# Reworking a nanobody against a MarR-family regulator, one mutation at a time

The surface this binder covers on its target is mostly helical and distinctly acidic, with greasy patches in between and a loop rich in backbone polar groups. The target is a MarR-family transcriptional regulator from Haloarculaceae (possibly one domain of it); proteins of this family typically bind DNA.

Target sequence: MNEVDDSILEFFASQDESLVLSPALVWYNLHDQLELIDKSHETVARRMRKLSKRGLLEKVNDGKGYYALTQKGRDYLEGDLEADDLRLSDE

Starting nanobody (VHH) sequence: EVQLVESGGGLVQAGGSLRLFCAASGFIRSNTMAAWLRQAPGKRREWVALIGAYGAPRYADSVKDRFTISRDNAKNTVSLQMNSLKPEDTAIYFCARVTGSAETLWGQGTQVTVSS

Backbone model:
């Protein structure tokens, strides 16, 4: 887990609970609007796939590239997860 | 249409303090990511501080320990306390807030000028 991952998850957590997001929309807001990250669209998409593999995001629909925040993702942001749950993200 | 309005800017002597405020003209969900950014003449805009729904505030290295971002959920405002101001802090300061609908709103900016 890194600052880009945290920014992605915080962006999801700022939305109404039922909202799903594409990597392009996440990137646009974090990079172009907030200027919080200087990473490429490809990098954000890769981080979102990794967050999904860890169960912090979930893919919605059949691979249209839409994601939603999971309860595990909310628990992570609230500080309720153990470190072992997160170590795979360092790959 | 919701608009963000920054206030609290002005002219201050080096070593002084200012507090900036960011208010919305209508409803924005109160517990969302919000940021302060700044742009000095002839330079790229840079982020200054970030407050999220859950995480601790984050700061650019150049302002760490001098600036404090905070949120007042009752008033639905975001503020930036700026202490120990330096001439290099001179810039237009912008508030940005994430909505619950995958949008980021920007204010028009407030000028901060720090004289030596």
């Amino acid at each position: 887990m890194n600052e880009v991952d945290d920014s992605i998850l915080e962006f999801f957590a700022s939305q109404d609970e039922s909202l799903v997001l594409s990597p392009a929309l996440v990137w646009y807001n974090l990079h172009d609007q907030l200027e919080l990250i200087d990473k490429s669209h490809e990098t954000v998409a890769r981080r979102m796939r990794k967050l999904s593999k860890r169960g912090l995001l979930e893919k919605v629909n059949d691979g249209k590239g839409y994601y939603a925040l999971t309860q595990k993702g909310r628990d992570y942001l609230e500080g309720d997860l153990e470190a072992d749950d997160l170590r795979l993200s360092d790959e | 249409e919701v608009q963000l309005v920054e206030s609290g800017g002005g002219l201050v002597q080096a070593g002084g303090s200012l507090r900036l405020f960011c208010a919305a003209s209508g409803f924005i969900r109160s517990n969302t990511m919000a940021a302060w950014l700044r742009q000095a003449p002839g330079k790229r805009r840079e982020w200054v501080a970030l407050i999220g729904a859950y995480g601790a505030p984050r700061y650019a290295d150049s302002v760490k320990d001098r600036f404090t971002i905070s949120r007042d959920n009752a008033k639905n405002t975001v503020s930036l306390q700026m202490n120990s101001l330096k001439p290099e802090d001179t810039a237009i300061y912008f508030c940005a807030r994430v909505t619950g609908s995958a949008e980021t709103l920007w204010g028009q900016g407030t000028q901060v000028t720090v004289s030596s």

Residues are numbered sequentially along each chain, not by an antibody scheme. The acidic groups are the target's E3, D6, E10, D16, E35 and E78; the greasy ones include F11, L25, L34, L36 and L77. At the start, the binder's CDR1 sits near S14 and Q15, CDR2 reaches E3, E10 and L77, and CDR3 runs from F11 to L34.

Structures and outcomes here are all computed; nothing was measured in a lab. Each round tests a mutation on the current template. A mutation predicted to be better joins the template, and any other is dropped.

## 1. T104I

T104I, within the binding region of the binder, is predicted to favor binding to the target, and it joins the template. Position 104 is in CDR3. Threonine hydrogen-bonds to the target's N29 and lies against Q33 and L34. Isoleucine gives up those hydrogen bonds but touches all three residues. Nearby, the binder's L37 moves from E35 to L34, and the R45 side chain gains a hydrogen bond to the backbone of Q33. A likely reason is that a larger, nonpolar side chain suits L34 better.

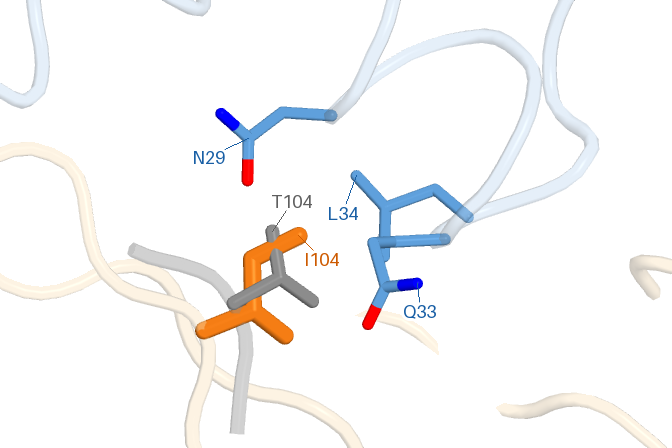
Close-up of T104I, with the old side chain in gray, the new one in orange and target residues N29, Q33 and L34 in blue. These views use one predicted model apiece and draw its polar contacts as dashes; a bond that most other predictions lack is treated as absent in the text.

## 2. Y54F

For Y54F, predicted binding to the target is steady, so the template stays as it is. This CDR2 residue rests against the target's A13, L77 and E78, while its backbone hydrogen-bonds to E10. Phenylalanine keeps every one of those contacts. The only thing removed is the tyrosine hydroxyl, which made no hydrogen bond to the target in the model, so its loss probably costs little.

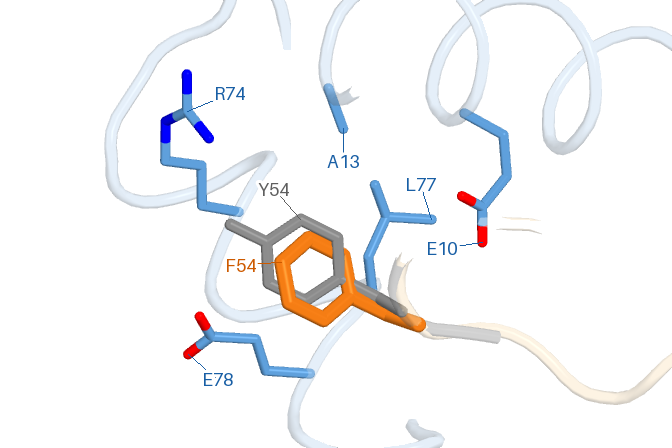
Close-up of Y54F with target residues E10, A13, R74, L77 and E78.

## 3. E103Q

The E103Q variant's affinity for the target is maintained in the prediction, and the mutation is not kept. Residue 103 is in CDR3 but has no steady contact with the target, as either glutamate or glutamine. The swap removes a negative charge, and elsewhere the binder's R58 picks up a salt bridge with the target's E3. That extra contact brings no predicted gain. With no direct contact at 103, a small effect is unsurprising.

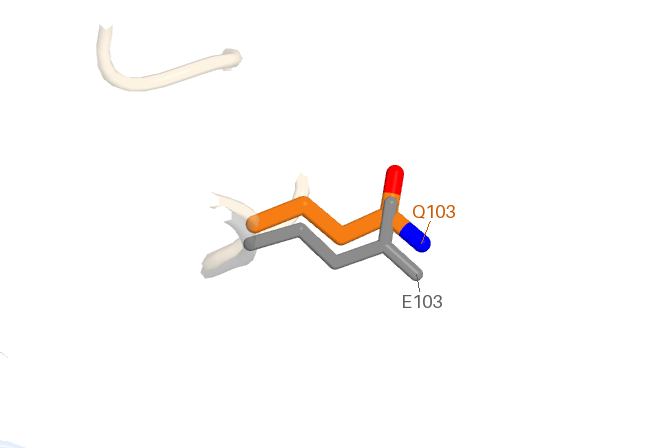
Close-up of E103Q, where no target residue is close enough to be drawn.

## 4. A96L

The binder with A96L is predicted to underperform the template, and the mutation is dropped. A96, at the start of CDR3, is only marginally in contact with the target's L34. Leucine makes fuller contact there, greasy against greasy. Yet the binder's L37 loses its own contact with L34, and R45 loses its hydrogen bond to the backbone of Q33. The added bulk may be displacing neighbors that were already doing useful work.

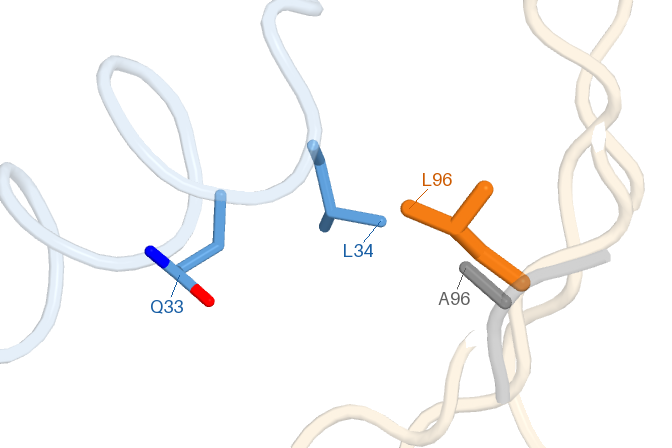
Close-up of A96L with target residues Q33 and L34.

## 5. T32S

Assuming the binder acquires T32S, the complex with the target is predicted to be as stable as before; the template is unchanged. T32 is in CDR1, against the target's S14. Serine is smaller by one methyl group and all but loses that contact, while the neighboring R29 side chain gains a hydrogen bond to the backbone of A13. The threonine methyl was probably contributing little.

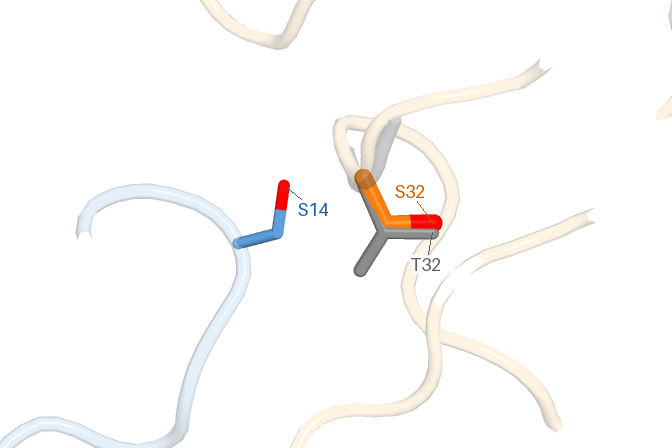
Close-up of T32S with target residue S14.

## 6. V98E

V98E, within the binding region of the binder, is predicted to have a neutral influence on binding to the target, and V98 stays. In CDR3, valine touches the target's F11 and S14. Glutamate still touches F11 and adds hydrogen bonds to S14 and Q15. A102 also gains contacts with F11 and L25, but T32 loses S14, Y54 loses its backbone hydrogen bond to E10, and I104 loses N29. Gains and losses plausibly offset each other.

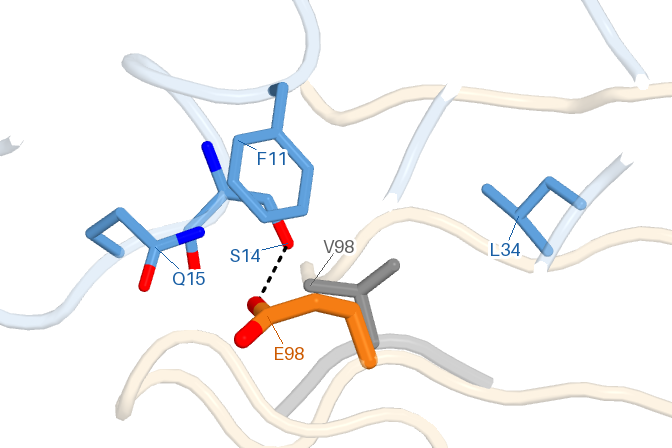
Close-up of V98E with target residues F11, S14, Q15 and L34.

## 7. G100I

For G100I, predicted binding to the target is lower, so the glycine stays. G100 sits in CDR3 and pairs backbone to backbone with the target's D16. Isoleucine keeps that hydrogen bond and adds side-chain contact with D16. The R29 side chain, meanwhile, trades its hydrogen bond to the backbone of Q15 for one to A13. A bulky nonpolar group beside a charged aspartate is a poor match, which may be part of the cost.

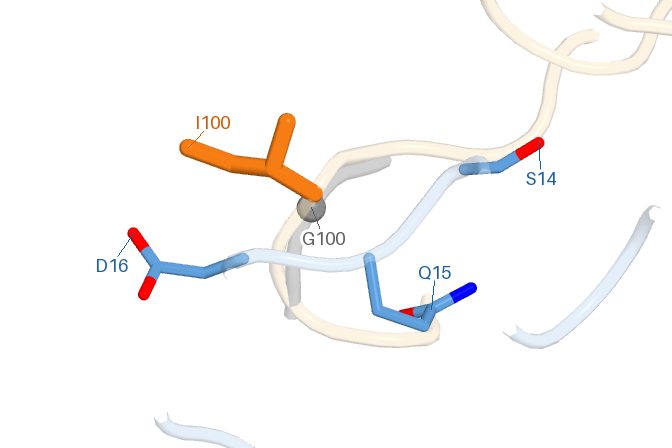
Close-up of G100I with target residues S14, Q15 and D16.

## 8. R29L

The R29L variant's predicted affinity for the target decreases by a large margin, and the mutation is dropped. In the template, this CDR1 arginine uses its side chain to hydrogen-bond to the backbone of the target's S14 and Q15. With leucine, the model does not settle on a trustworthy arrangement, so its contacts can't be read. Leucine has no polar group to replace those hydrogen bonds, which is the likeliest reason for the drop.

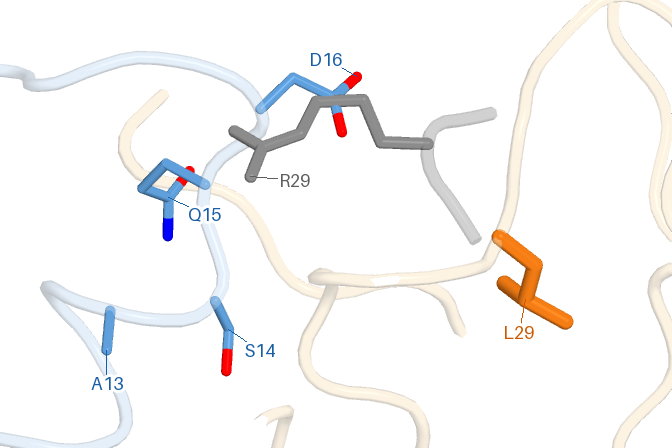
Close-up of R29L with target residues A13, S14, Q15 and D16.

## 9. A53L

The binder with A53L is predicted to match the template, which therefore stands. A53 is in CDR2, and its backbone hydrogen-bonds to the target's E10. Leucine keeps that bond and reaches A13 and S14 as well. R29 also gains contact with S14 and a side-chain hydrogen bond to the backbone of A13, but Y54 loses its contact with A13. The larger side chain may partly be replacing contact that a neighbor already supplied.

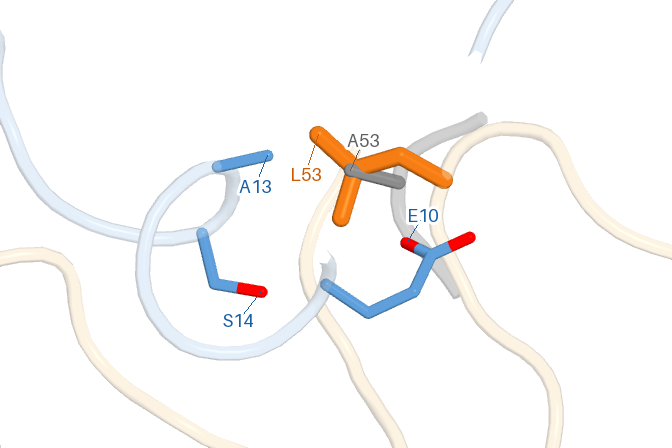
Close-up of A53L with target residues E10, A13 and S14.

## 10. V98P

Assuming the binder acquires V98P, the complex with the target is predicted to be more stable, and the template now carries P98 alongside I104. Proline touches the same target residues as valine did, F11 and S14. The new contacts are elsewhere: W47 meets E35, while A102 reaches L25 and forms a backbone hydrogen bond to N29. Proline is stiffer than valine, so it may help hold CDR3 in a favorable shape, but the contacts at 98 itself don't show why it helps.

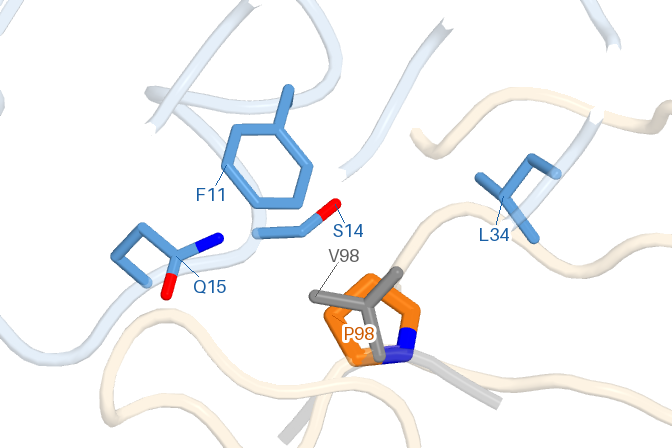
Close-up of V98P with target residues F11, S14, Q15 and L34.

## 11. I104V

I104V, within the binding region of the binder, is predicted to strongly disfavor binding to the target, so I104 stays. Valine is one carbon smaller but just as nonpolar, and in the model it touches N29, Q33 and L34, where the template's isoleucine touches only L34. The losses are in the framework: R44 gives up a salt bridge with the target's E35, and R45 its hydrogen bond to the backbone of Q33. Those may matter, but the contacts don't fully explain so large a drop.

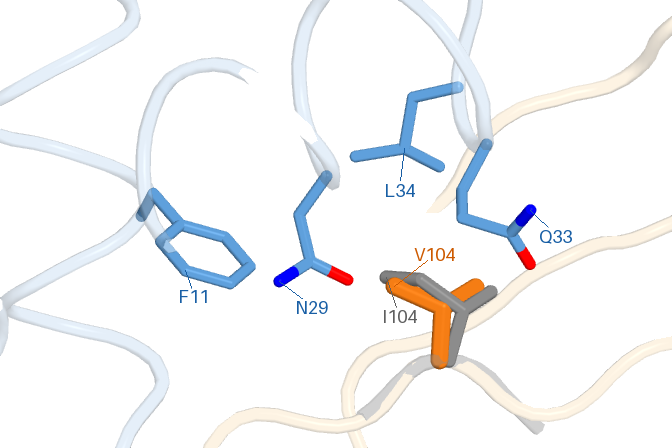
Close-up of I104V with target residues F11, N29, Q33 and L34.

## 12. G100E

For G100E, predicted binding to the target is lower, and the template is unchanged. The backbone pairing with the target's D16 survives, but glutamate's negative charge now sits close to the aspartate's. New contacts, including a T99 backbone hydrogen bond to Q15 and an R29 side-chain hydrogen bond to the backbone of A13, don't make up for it. Repulsion between like charges is a reasonable inference.

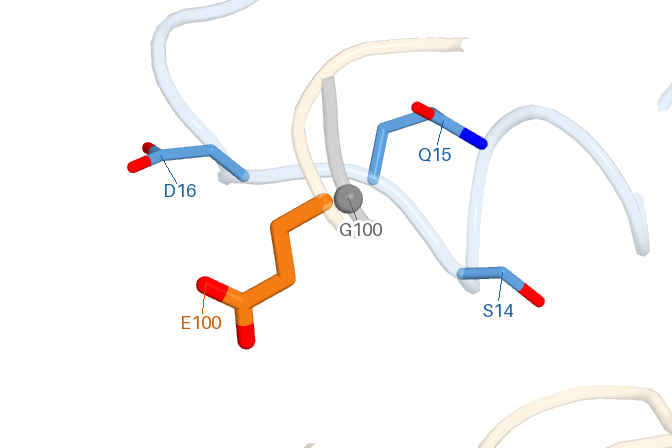
Close-up of G100E with target residues S14, Q15 and D16.

## 13. Y54R

The Y54R variant's affinity for the target is maintained in the prediction, and the tyrosine stays. In the current template, this CDR2 side chain lies against the target's L77 and E78. Arginine keeps both contacts and adds a salt bridge with E78. Opposite charges suit each other, but the gain may be offset by the loss of tyrosine's aromatic surface beside L77.

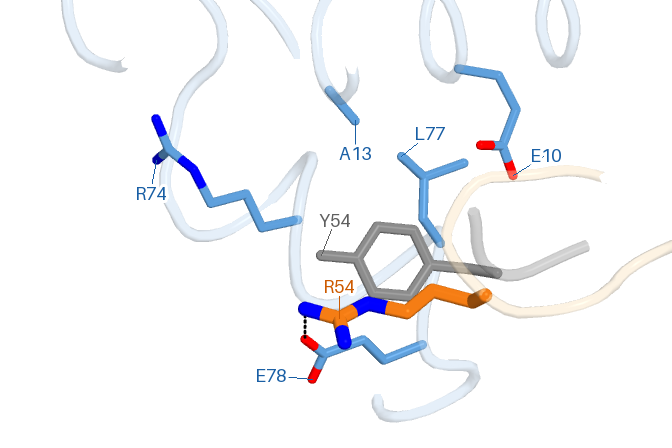
Close-up of Y54R with target residues E10, A13, R74, L77 and E78.

## 14. G52R

The binder with G52R is predicted to match the template, so the mutation is not kept. G52, in CDR2, has only slight contact with the target's E10. Arginine rests more fully against it, though the model shows no salt bridge there. R58 gains one with E3, while R44 loses its own with E35. M33 shifts from E10 to S14, and P98 loses F11. The positive charge suits this acidic area, but the rearrangement around it probably cancels the benefit.

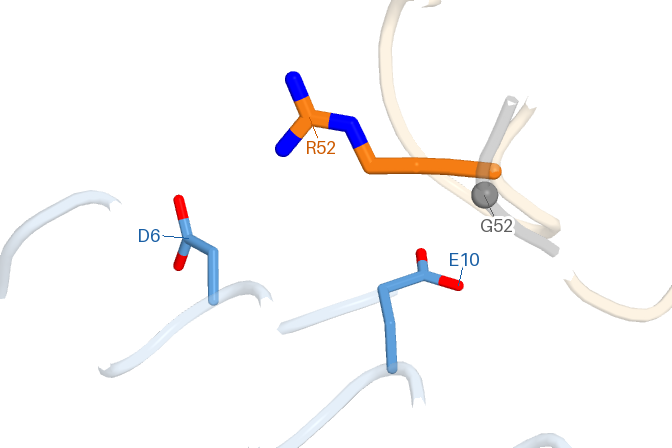
Close-up of G52R with target residues D6 and E10.

## 15. G100R

Assuming the binder acquires G100R, the complex with the target is predicted to be far less stable, and G100 remains. On paper the charge is ideal: arginine forms a salt bridge with the target's D16, keeps the backbone pairing, and R29 gains a side-chain hydrogen bond to the backbone of A13. The listed contacts therefore don't explain the result. A large side chain may simply be costly where glycine had none.

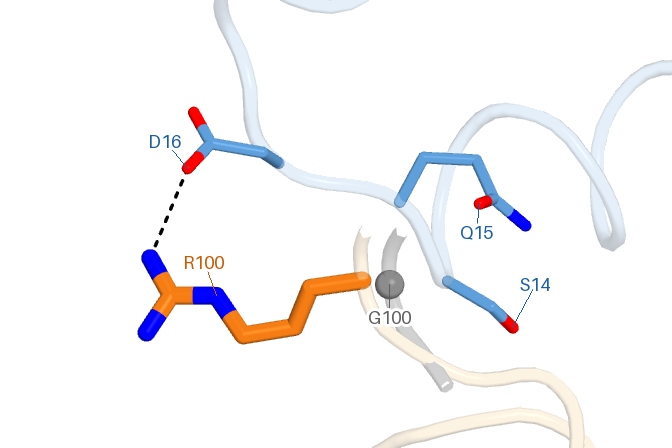
Close-up of G100R with target residues S14, Q15 and D16.

## 16. Y54T

Y54T, within the binding region of the binder, is predicted to have a neutral influence on binding to the target; Y54 stays. Threonine is much smaller, yet it still touches L77 and E78, and its side chain hydrogen-bonds to the backbone of L77. R58 gains a salt bridge with E3, and P98 loses F11. The new polar contact may make up for the lost aromatic surface.

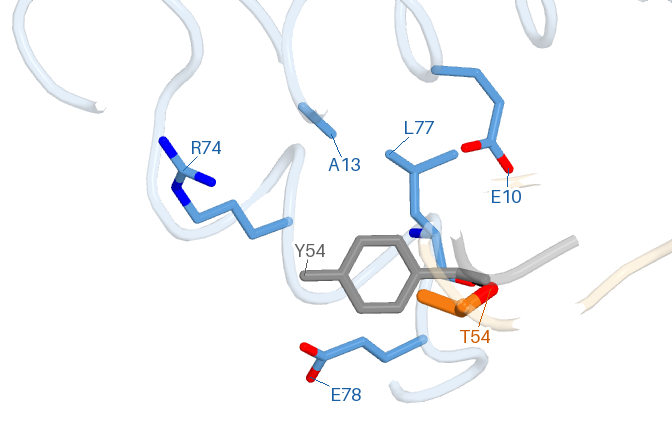
Close-up of Y54T with target residues E10, A13, R74, L77 and E78.

## 17. I104P

For I104P, predicted binding to the target is far lower, and the isoleucine stays. Proline touches Q33 instead of L34. The rest of CDR3 changes its bonding too: G100 loses its backbone pairing with D16, A102 loses a backbone hydrogen bond to Q15, and P98 loses S14. New backbone hydrogen bonds from G100 to Q15 and S101 to N29 don't compensate. Proline's rigid ring probably forces the loop into a less suitable shape.

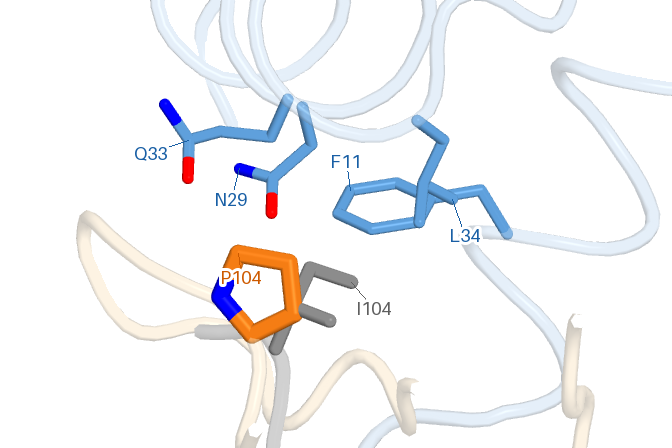
Close-up of I104P with target residues F11, N29, Q33 and L34.

## 18. G100Y

The G100Y variant's predicted affinity for the target decreases sharply, so the glycine stays. Tyrosine keeps the backbone pairing with D16, but its large aromatic side chain adds no contact of its own. R29 gains a side-chain hydrogen bond to the backbone of A13, and R44 loses its salt bridge with E35. Bulk that earns nothing at the interface is a plausible burden here.

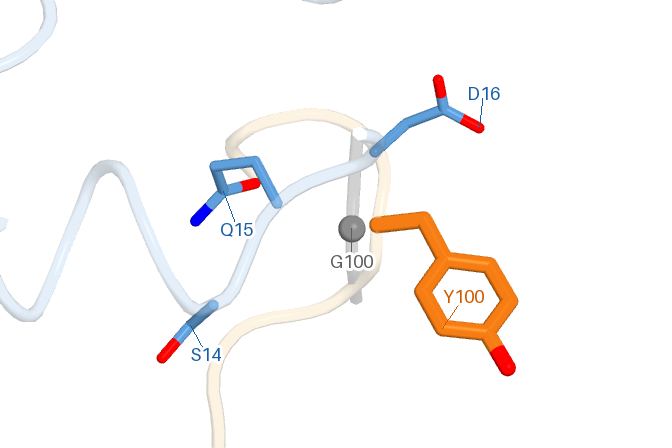
Close-up of G100Y with target residues S14, Q15 and D16.

## 19. T32Y

The binder with T32Y is predicted to outbind the template, and the mutation is carried forward. Threonine in CDR1 touched only S14. Tyrosine covers S14 and Q15, and its side chain hydrogen-bonds to both the backbone and the side chain of D16. S101 gains a backbone hydrogen bond to Q15, while R29 loses its side-chain hydrogen bond to the backbone of S14. Tyrosine's size and its polar hydroxyl together probably account for the gain.

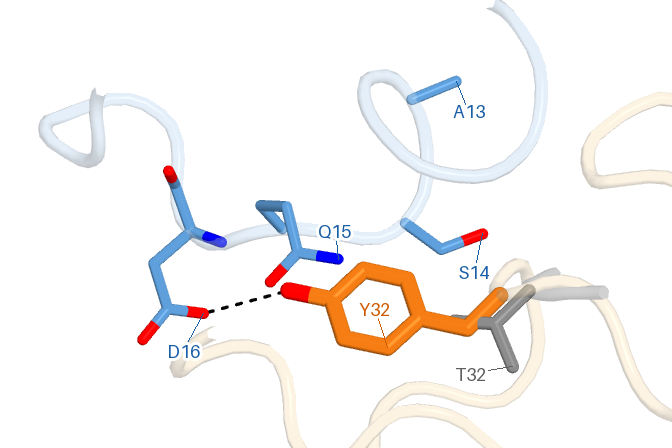
Close-up of T32Y with target residues A13, S14, Q15 and D16.

## The best design

The best design carries T32Y, V98P and T104I, and is predicted to bind far better than the starting nanobody.

Final sequence: EVQLVESGGGLVQAGGSLRLFCAASGFIRSNYMAAWLRQAPGKRREWVALIGAYGAPRYADSVKDRFTISRDNAKNTVSLQMNSLKPEDTAIYFCARPTGSAEILWGQGTQVTVSS

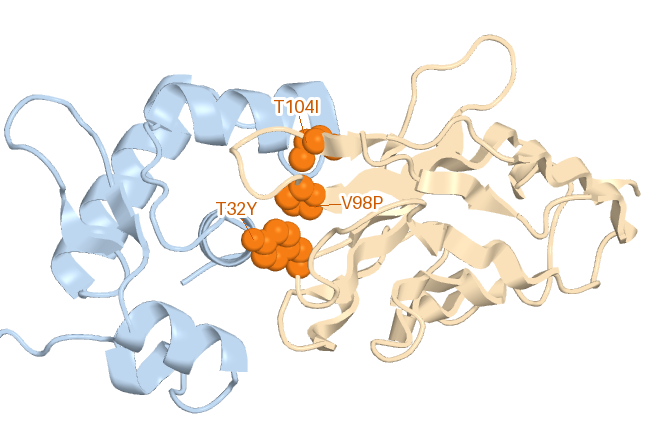
The whole final complex, with the target in pale blue, the binder in pale orange and the side chains that differ from the start as orange spheres.

## What this target wants from a binder

The predictions favor a CDR3 that fits closely along F11, S14, N29, Q33 and L34. Position 104 wants isoleucine: threonine is weaker, and valine and proline are far worse, so being nonpolar is not enough. Position 98 favors proline, while valine and glutamate rank about equal behind it. Position 100 should stay glycine, since nonpolar, acidic, basic and aromatic replacements all lose, even when a salt bridge with D16 forms. Small is also better at 96, where leucine does worse than alanine.

In CDR1, position 32 favors a large side chain that combines an aromatic ring with a hydroxyl, as tyrosine reaches D16 where serine and threonine do not. R29 looks important, with one caution: leucine was tested there before Y32 arrived, and the final model shows no R29 contact with the target.

CDR2 is more forgiving. Position 54 tolerates tyrosine, phenylalanine, arginine and threonine alike, and 52 and 53 accept larger side chains without gain. In the framework, R45 pairs with E35 and Q33, and W47 covers L36; neither was mutated, so their importance is inferred from contacts alone.

The broader lesson is to avoid counting contacts as if each were a gain. Several mutations here add a salt bridge or extra touching surface and are still predicted to be no better, or much worse.